# Substitutions in a minibinder against a DUF3427 domain-containing protein

The surface covered by this 88-residue minibinder is made mostly of helices and loops, and it mixes charged side chains with small, largely polar ones. It belongs to a DUF3427 domain-containing protein from Candidatus Binatus sp., and the sequence used may represent a single domain.

Target sequence: MNLKSASEKLKVGEIYSRKSLREIFPTSDATLNTGVFRPKNYSSIWLFVTRKKAPNQPKYVDYLAGKTLHWQGQTSGKSDLMIVEHKSRDLELLLFYREEPKQYADSGFRYLGPVEYVTHNPGHPSSFTLRLKA

Starting binder: QLVFPVKDLDDKDVDELRDYLFEQMNKSDDFKKLDDYDIDMYYDRDNGTYIIDLTDNGDDDDDELLELLEREFEEHAREFLERWRRRQ

This is the structural model for those sequences.
């Protein structure tokens, strides 16, 4: 059937916590607390990204540079195919981004809007390059 | 972090364990208490260990809550892995 658009309930630039997202999108699914969430009844995948350096290295591996998100996916790769094929599957990729865990109140993230897949290097985890649409 | 030594989990069993753990937490009375935690789960095939990481990103230092949540995950993971081992 026709799945709803999650992005229609969100405002680009606003801060959302998992608590406030559960108020807008009622769910009892604890996977909301992971880096990749697929809300039921919506055609979307949510990415919760915290800027992060590789262990014992000075460079960032998860980070936003301009409109380009560099992001390490799930170690398991479970959602990799859906992220790669999100356009052909008519799935929104929605980016929630923060530069550190306590940057915003309630462990929140700034919603930056939809992104699209550009490329990746397969691995465990895969290294993705995604781009903000706006 | 919780560490479970377990050799030779295949990809299907790893997926089933993850799904089982979230299914149990979804039913838990403590479900909403997860809101300030980041959850990561993965199998380290080189070391034969399943890892469950709960990272507290909240403003309070509630060691009792973290211990409670880790105990729930540990109980369910141990139950799954005991059944899995008997099938081997």
């Amino acid at each position: 059937m026709n799945l709803k658009s999650a992005s229609e309930k969100l405002k680009v630039g606003e801060i959302y916590s998992r608590k406030s997202l559960r108020e807008i999108f009622p769910t009892s699914d604890a996977t909301l607390n992971t880096g990749v969430f697929r809300p039921k009844n919506y055609s979307s995948i949510w990415l919760f990204v915290t800027r992060k350096k590789a262990p014992n290295q000075p460079k960032y591996v998860d980070y936003l540079a301009g409109k380009t998100l560099h992001w390490q996916g799930q170690t398991s790769g479970k959602s990799d195919l859906m992220i790669v094929e999100h356009k052909s599957r008519d799935l929104e990729l929605l980016l929630f981004y923060r530069e550190e865990p306590k940057q915003y109140a309630d462990s929140g993230f700034r919603y930056l809007g939809p992104v699209e897949y550009v490329t990746h290097n397969p691995g465990h985890p895969s290294s993705f390059t995604l781009r903000l649409k706006a | 972090q919780l560490v479970f030594p377990v050799k030779d989990l295949d990809d299907k069993d790893v997926d089933e364990l993850r799904d089982y753990l979230f299914e149990q937490m979804n039913k838990s009375d403590d479900f909403k208490k997860l809101d300030d935690y980041d959850i990561d789960m993965y199998y380290d095939r080189d070391n034969g260990t399943y890892i469950i990481d709960l990272t507290d990103n909240g403003d309070d230092d509630d060691d009792e809550l973290l211990e409670l949540l880790e105990r729930e995950f540990e109980e369910h993971a141990r139950e799954f892995l005991e059944r899995w081992r008997r099938r081997q």

Every structure and binding effect described here is computed, not measured. Each candidate makes one substitution in the parent, the best design so far, and is carried forward only if it scores above that parent.

## The second strand and the helices

The first candidate is D38→A, in the binder's second strand, where the aspartate forms salt bridges with target R18 and R98. The substitution is predicted to be deleterious. No reliable bound arrangement emerges, plausibly because alanine leaves the arginines without a negative partner.

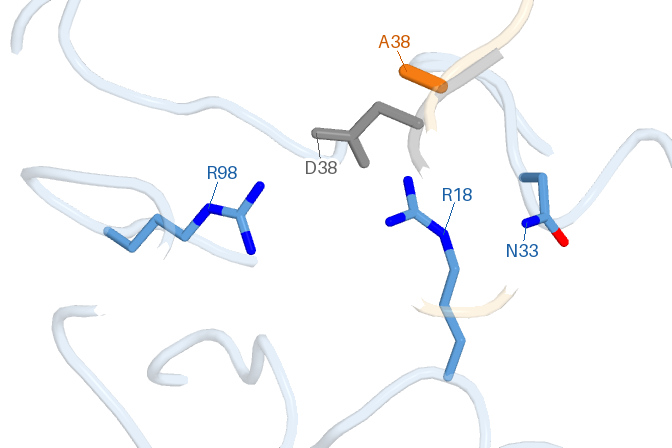
Binder D38→A with target R18, N33 and R98; close-ups show the old side chain in gray, the new one in orange and target residues in blue. Each close-up shows one of several predicted models, with close polar atoms joined by dashes; the discussion ignores those that don't recur across predictions.

F22→E changes a first-helix phenylalanine that rests against target A30, T31 and T34. The calculation disfavors it and cannot place the binder with confidence. A carboxylate is probably too costly to bury against the methyl groups that the ring covers.

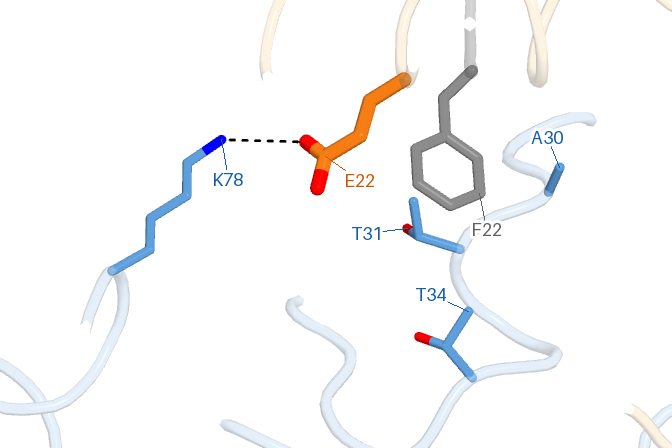
Binder F22→E with target A30, T31, T34 and K78.

D38→V replaces the partner of target R18 and R98 with a branched residue common in strands. It scores below the parent, again without a dependable complex. Suiting the strand apparently does not make up for the missing charge.

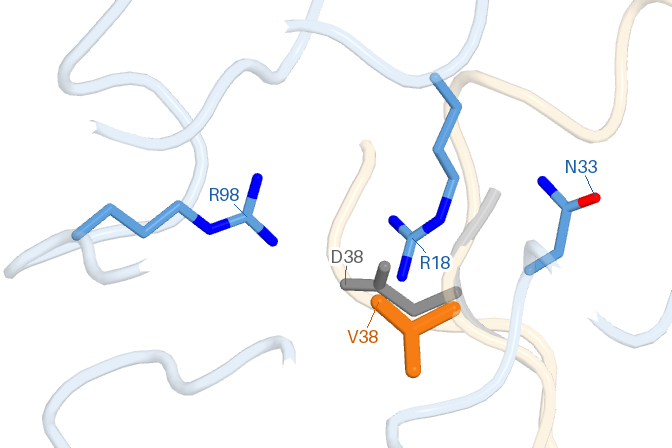
Binder D38→V with target R18, N33 and R98.

In the binder's second helix, F31→E replaces a ring lying against target R22, S28, D29 and A30. This is expected to hurt. The glutamate finds no lasting partner, binder Y37 and N57 lose backbone hydrogen bonds to the target, and binder K32 approaches the similarly charged target R22. These costs seem to outweigh new contacts from binder N26 to target A30 and from binder D35 to target N33.

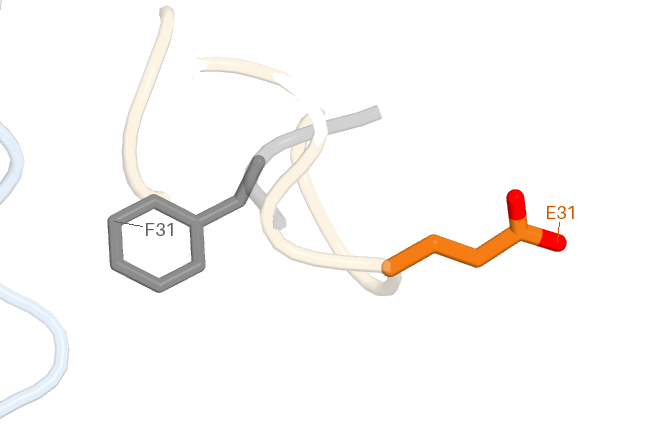
Binder F31→E, with the old binder superimposed on the new pose.

N26→Y alters a first-helix asparagine that touches target D29 and hydrogen-bonds to the backbone of target A30. It is predicted to be strongly harmful. The binder has no convincing placement, perhaps because the ring cannot fit where the small amide does.

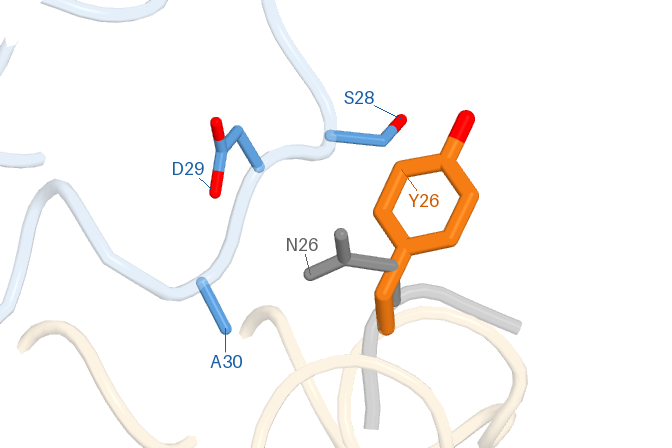
Binder N26→Y with target S28, D29 and A30.

N26→I puts a smaller, nonpolar side chain at the same spot beside target D29 and A30. It is disfavored, and the bound geometry is uncertain. Isoleucine's side chain cannot form hydrogen bonds, which likely contributes.

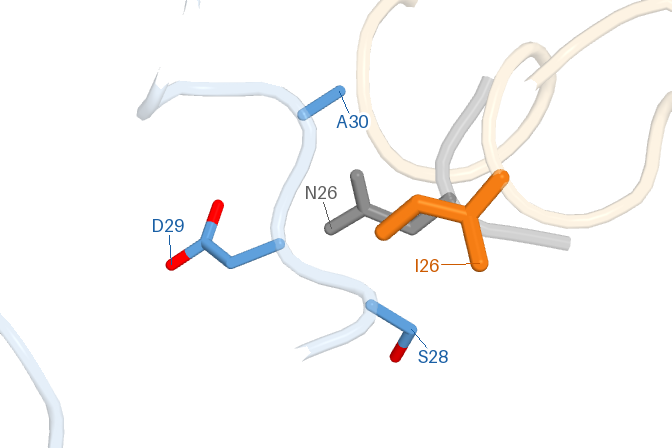
Binder N26→I with target S28, D29 and A30.

Back in the second strand, I39→Q changes a residue that pairs backbone to backbone with target N33 and also leans against it. The candidate scores far below the parent and yields no trustworthy complex. Glutamine has the same backbone atoms, so the likely loss is the branched hydrophobic side chain that steadies the pairing.

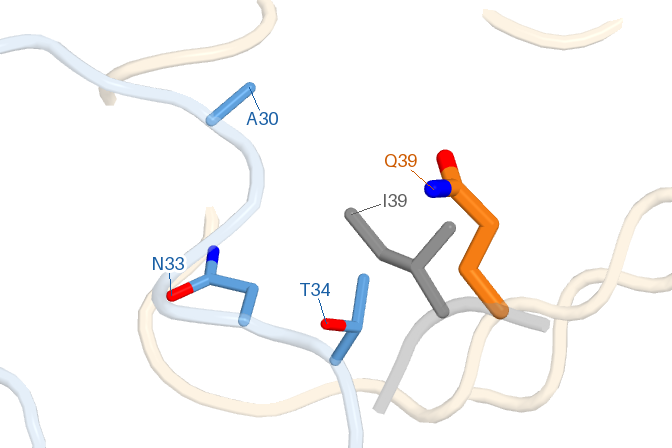
Binder I39→Q with target A30, N33 and T34.

## The loop after the second strand

R45→Y changes a binder loop arginine that has no consistent contact with the target. The substitution is predicted to be beneficial, and this candidate becomes the parent. The tyrosine lies against target H124. Meanwhile, binder V14 meets target S76, and binder D15 hydrogen-bonds to that serine and touches target K78, although binder N57 leaves target P101. The ring may provide a foothold that settles this side of the interface.

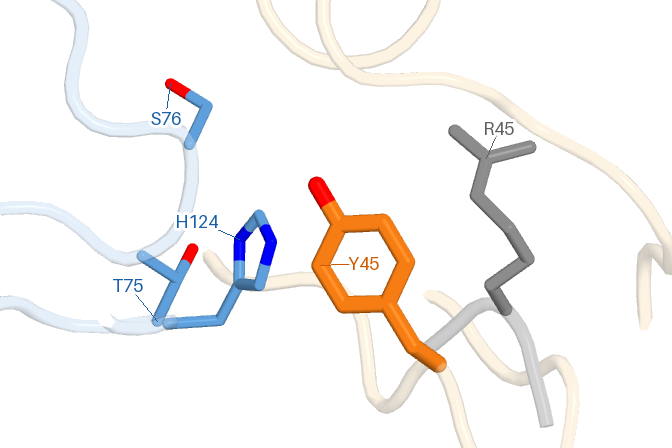
Binder R45→Y with target T75, S76 and H124.

## The first helix opposite target D29

In the new parent, binder N26 touches target D29 and hydrogen-bonds to both it and the target A30 backbone. N26→Q lengthens the side chain by one carbon. The calculation strongly disfavors it. Glutamine keeps the backbone bond and touches target S28, D29 and A30, but no longer hydrogen-bonds to D29. Binder V14 and D15 let go of target S76, while new contacts appear, including a salt bridge from D15 to target K78. The extra length may shift the whole binder.

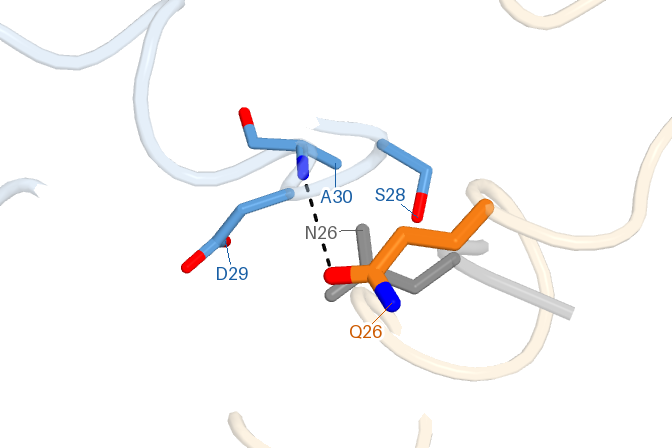
Binder N26→Q with target S28, D29 and A30.

N26→D keeps the shape of the residue bonded to target D29 and A30 but makes it negative. It is predicted to be highly deleterious. The bond to A30 survives, but the new carboxylate sits near D29 and probably repels it. Binder V14 and D15 also lose their contacts with target S76 and K78.

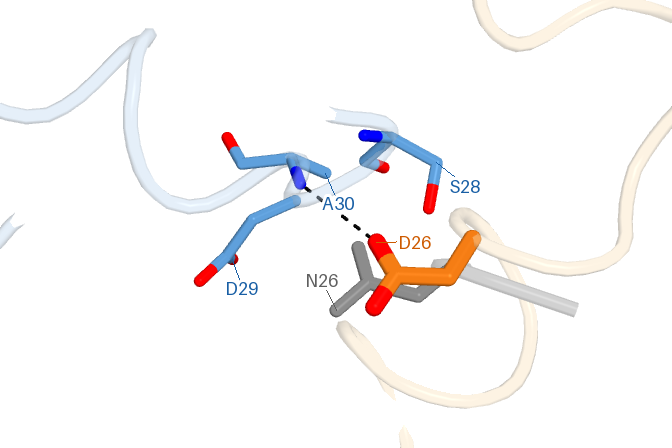
Binder N26→D with target S28, D29 and A30.

N26→Y returns, now alongside binder Y45, again replacing the amide that engages target D29 and A30. It scores far below the parent, with no reliable placement. The loop tyrosine evidently cannot compensate for a bulky ring here.

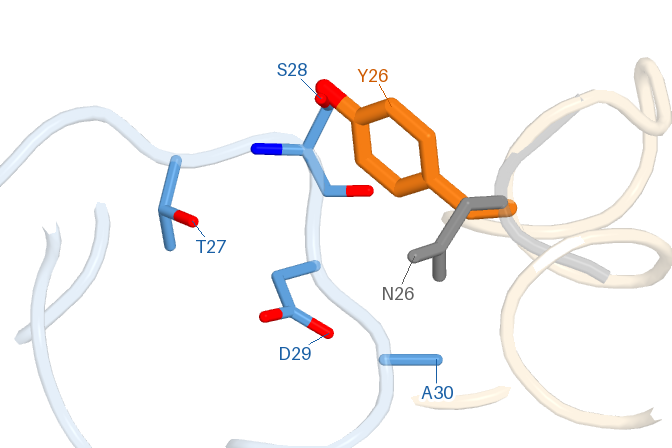
Binder N26→Y, superimposed on the earlier design's pose, with target T27, S28, D29 and A30.

## The loop before the second strand

D35→Y replaces a binder loop aspartate that forms a salt bridge with target R22. It is expected to hurt considerably. Tyrosine rests on target K19, but the bridge is gone, as are the contacts of binder V14 and D15 with target S76 and K78. Packing seems a poor exchange for charge pairing here.

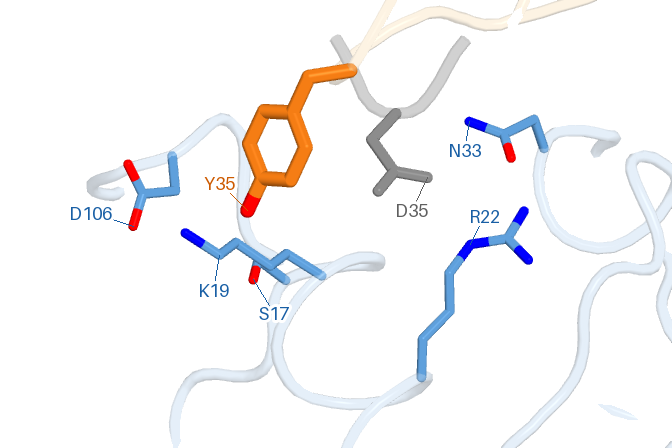
Binder D35→Y with target S17, K19, R22, N33 and D106.

D35→H swaps the same partner of target R22 for a smaller, polar ring. It is predicted to be very harmful. Histidine only grazes target N33, and although binder M25 reaches target A30, binder V14 and D15 again disengage. Both replacements remove a negative charge, suggesting that the salt bridge helps position the binder.

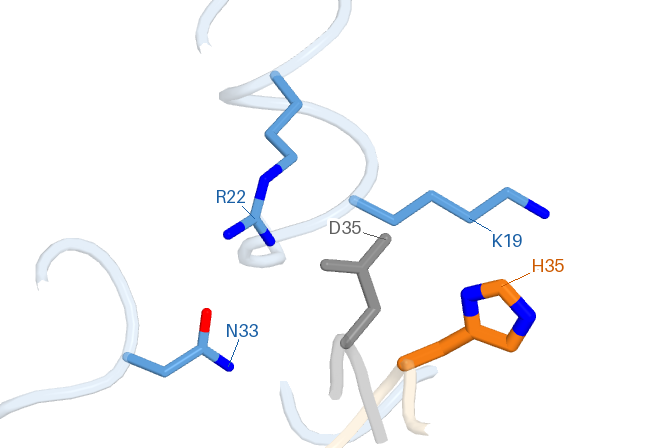
Binder D35→H with target K19, R22 and N33.

Next door, L34→I changes a leucine whose contact is a backbone hydrogen bond to target N33. The calculation favors it, and it joins Y45 in the parent. Isoleucine keeps that bond and nestles against target A30 and N33, while binder N26, F31 and N57 give up packing against target D29, S28 and S107, respectively. Branching nearer the backbone may fill this space more snugly.

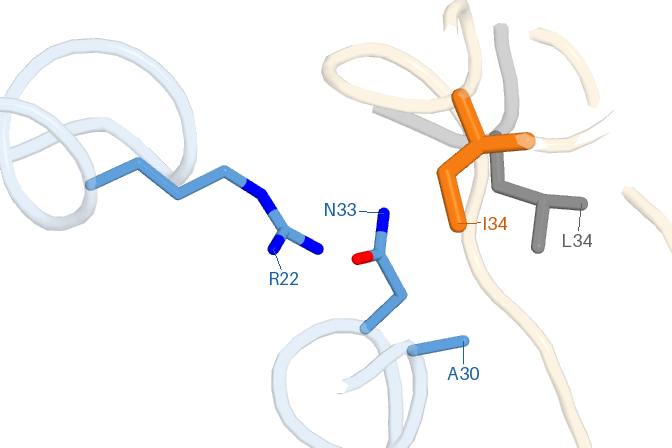
Binder L34→I with target R22, A30 and N33.

## Along the second strand

I39→Y places an aromatic ring on the residue that touches target N33 and pairs with its backbone. This is strongly disfavored, and no credible complex is found. The ring is probably too large to allow such a close approach.

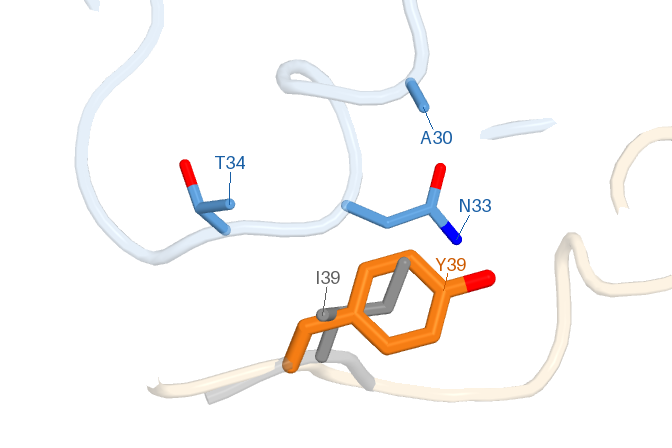
Binder I39→Y with target A30, N33 and T34.

Y42→S shrinks a strand residue that lies against target T75. The candidate scores above the parent and replaces it, keeping I34 and Y45. Serine touches the same threonine, so the contacts do not explain the gain.

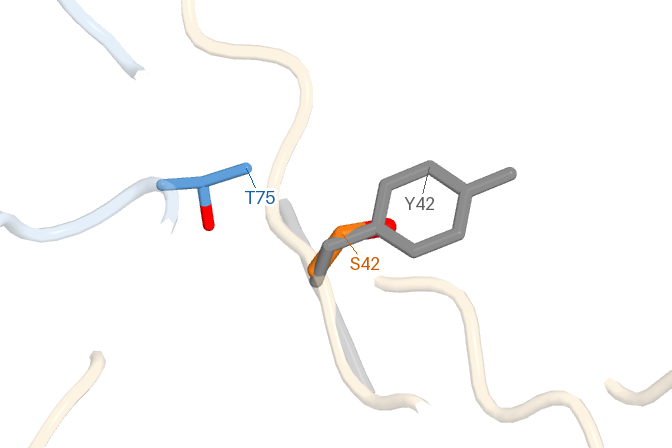
Binder Y42→S with target T75.

I39→V trims one carbon from the isoleucine that rests on target N33 and shares a backbone hydrogen bond with it. It is predicted to be deleterious. Valine retains the bond but loses the packing. Binder I34 also stops packing against target A30 and N33, and binder N26 loses its hydrogen bond to target D29. Isoleucine's full volume appears to support neighboring contacts.

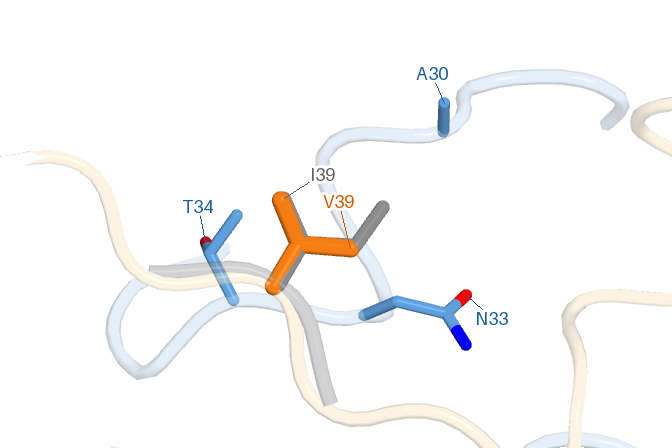
Binder I39→V with target A30, N33 and T34.

## The interface as a whole

The best design carries L34→I/Y42→S/R45→Y. It scores far above the starting binder, and its interface is predicted with confidence.

Final binder: QLVFPVKDLDDKDVDELRDYLFEQMNKSDDFKKIDDYDIDMSYDYDNGTYIIDLTDNGDDDDDELLELLEREFEEHAREFLERWRRRQ

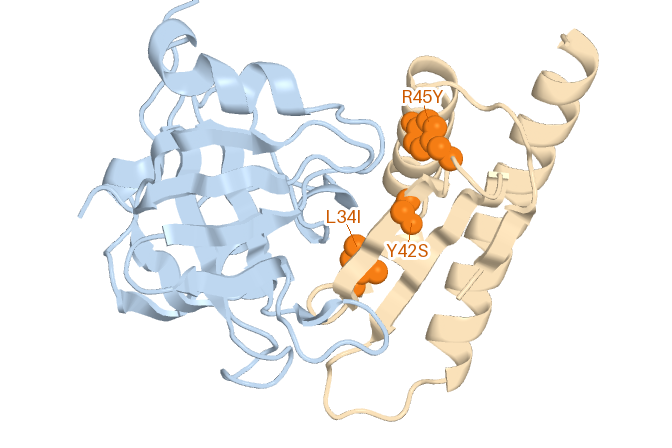
The final complex, with the target in pale blue, the binder in pale orange and side chains that differ from the start as orange spheres.

The predictions favor a binder that fits closely around target A30 and N33. Binder positions 34, 37 and 39 make backbone hydrogen bonds to N33, with isoleucine preferred at 34 and 39. Nearby, the calculation prefers phenylalanine at binder position 22 and asparagine at 26, whose short, neutral amide bonds to target D29 and A30. Phenylalanine also outscores glutamate at binder position 31, though it has no steady target contact in the final model.

Around this center, the predictions favor aspartates at binder position 35, facing target R22, and at 38, facing target R18 and R98. They also favor serine at binder position 42 and tyrosine at 45, which lies against target T75 and H124 in the final model. The changes expected to hurt are removing either aspartate's charge, putting acids in place of those phenylalanines, altering the length or chemistry of binder N26, and making binder I39 larger, smaller or polar.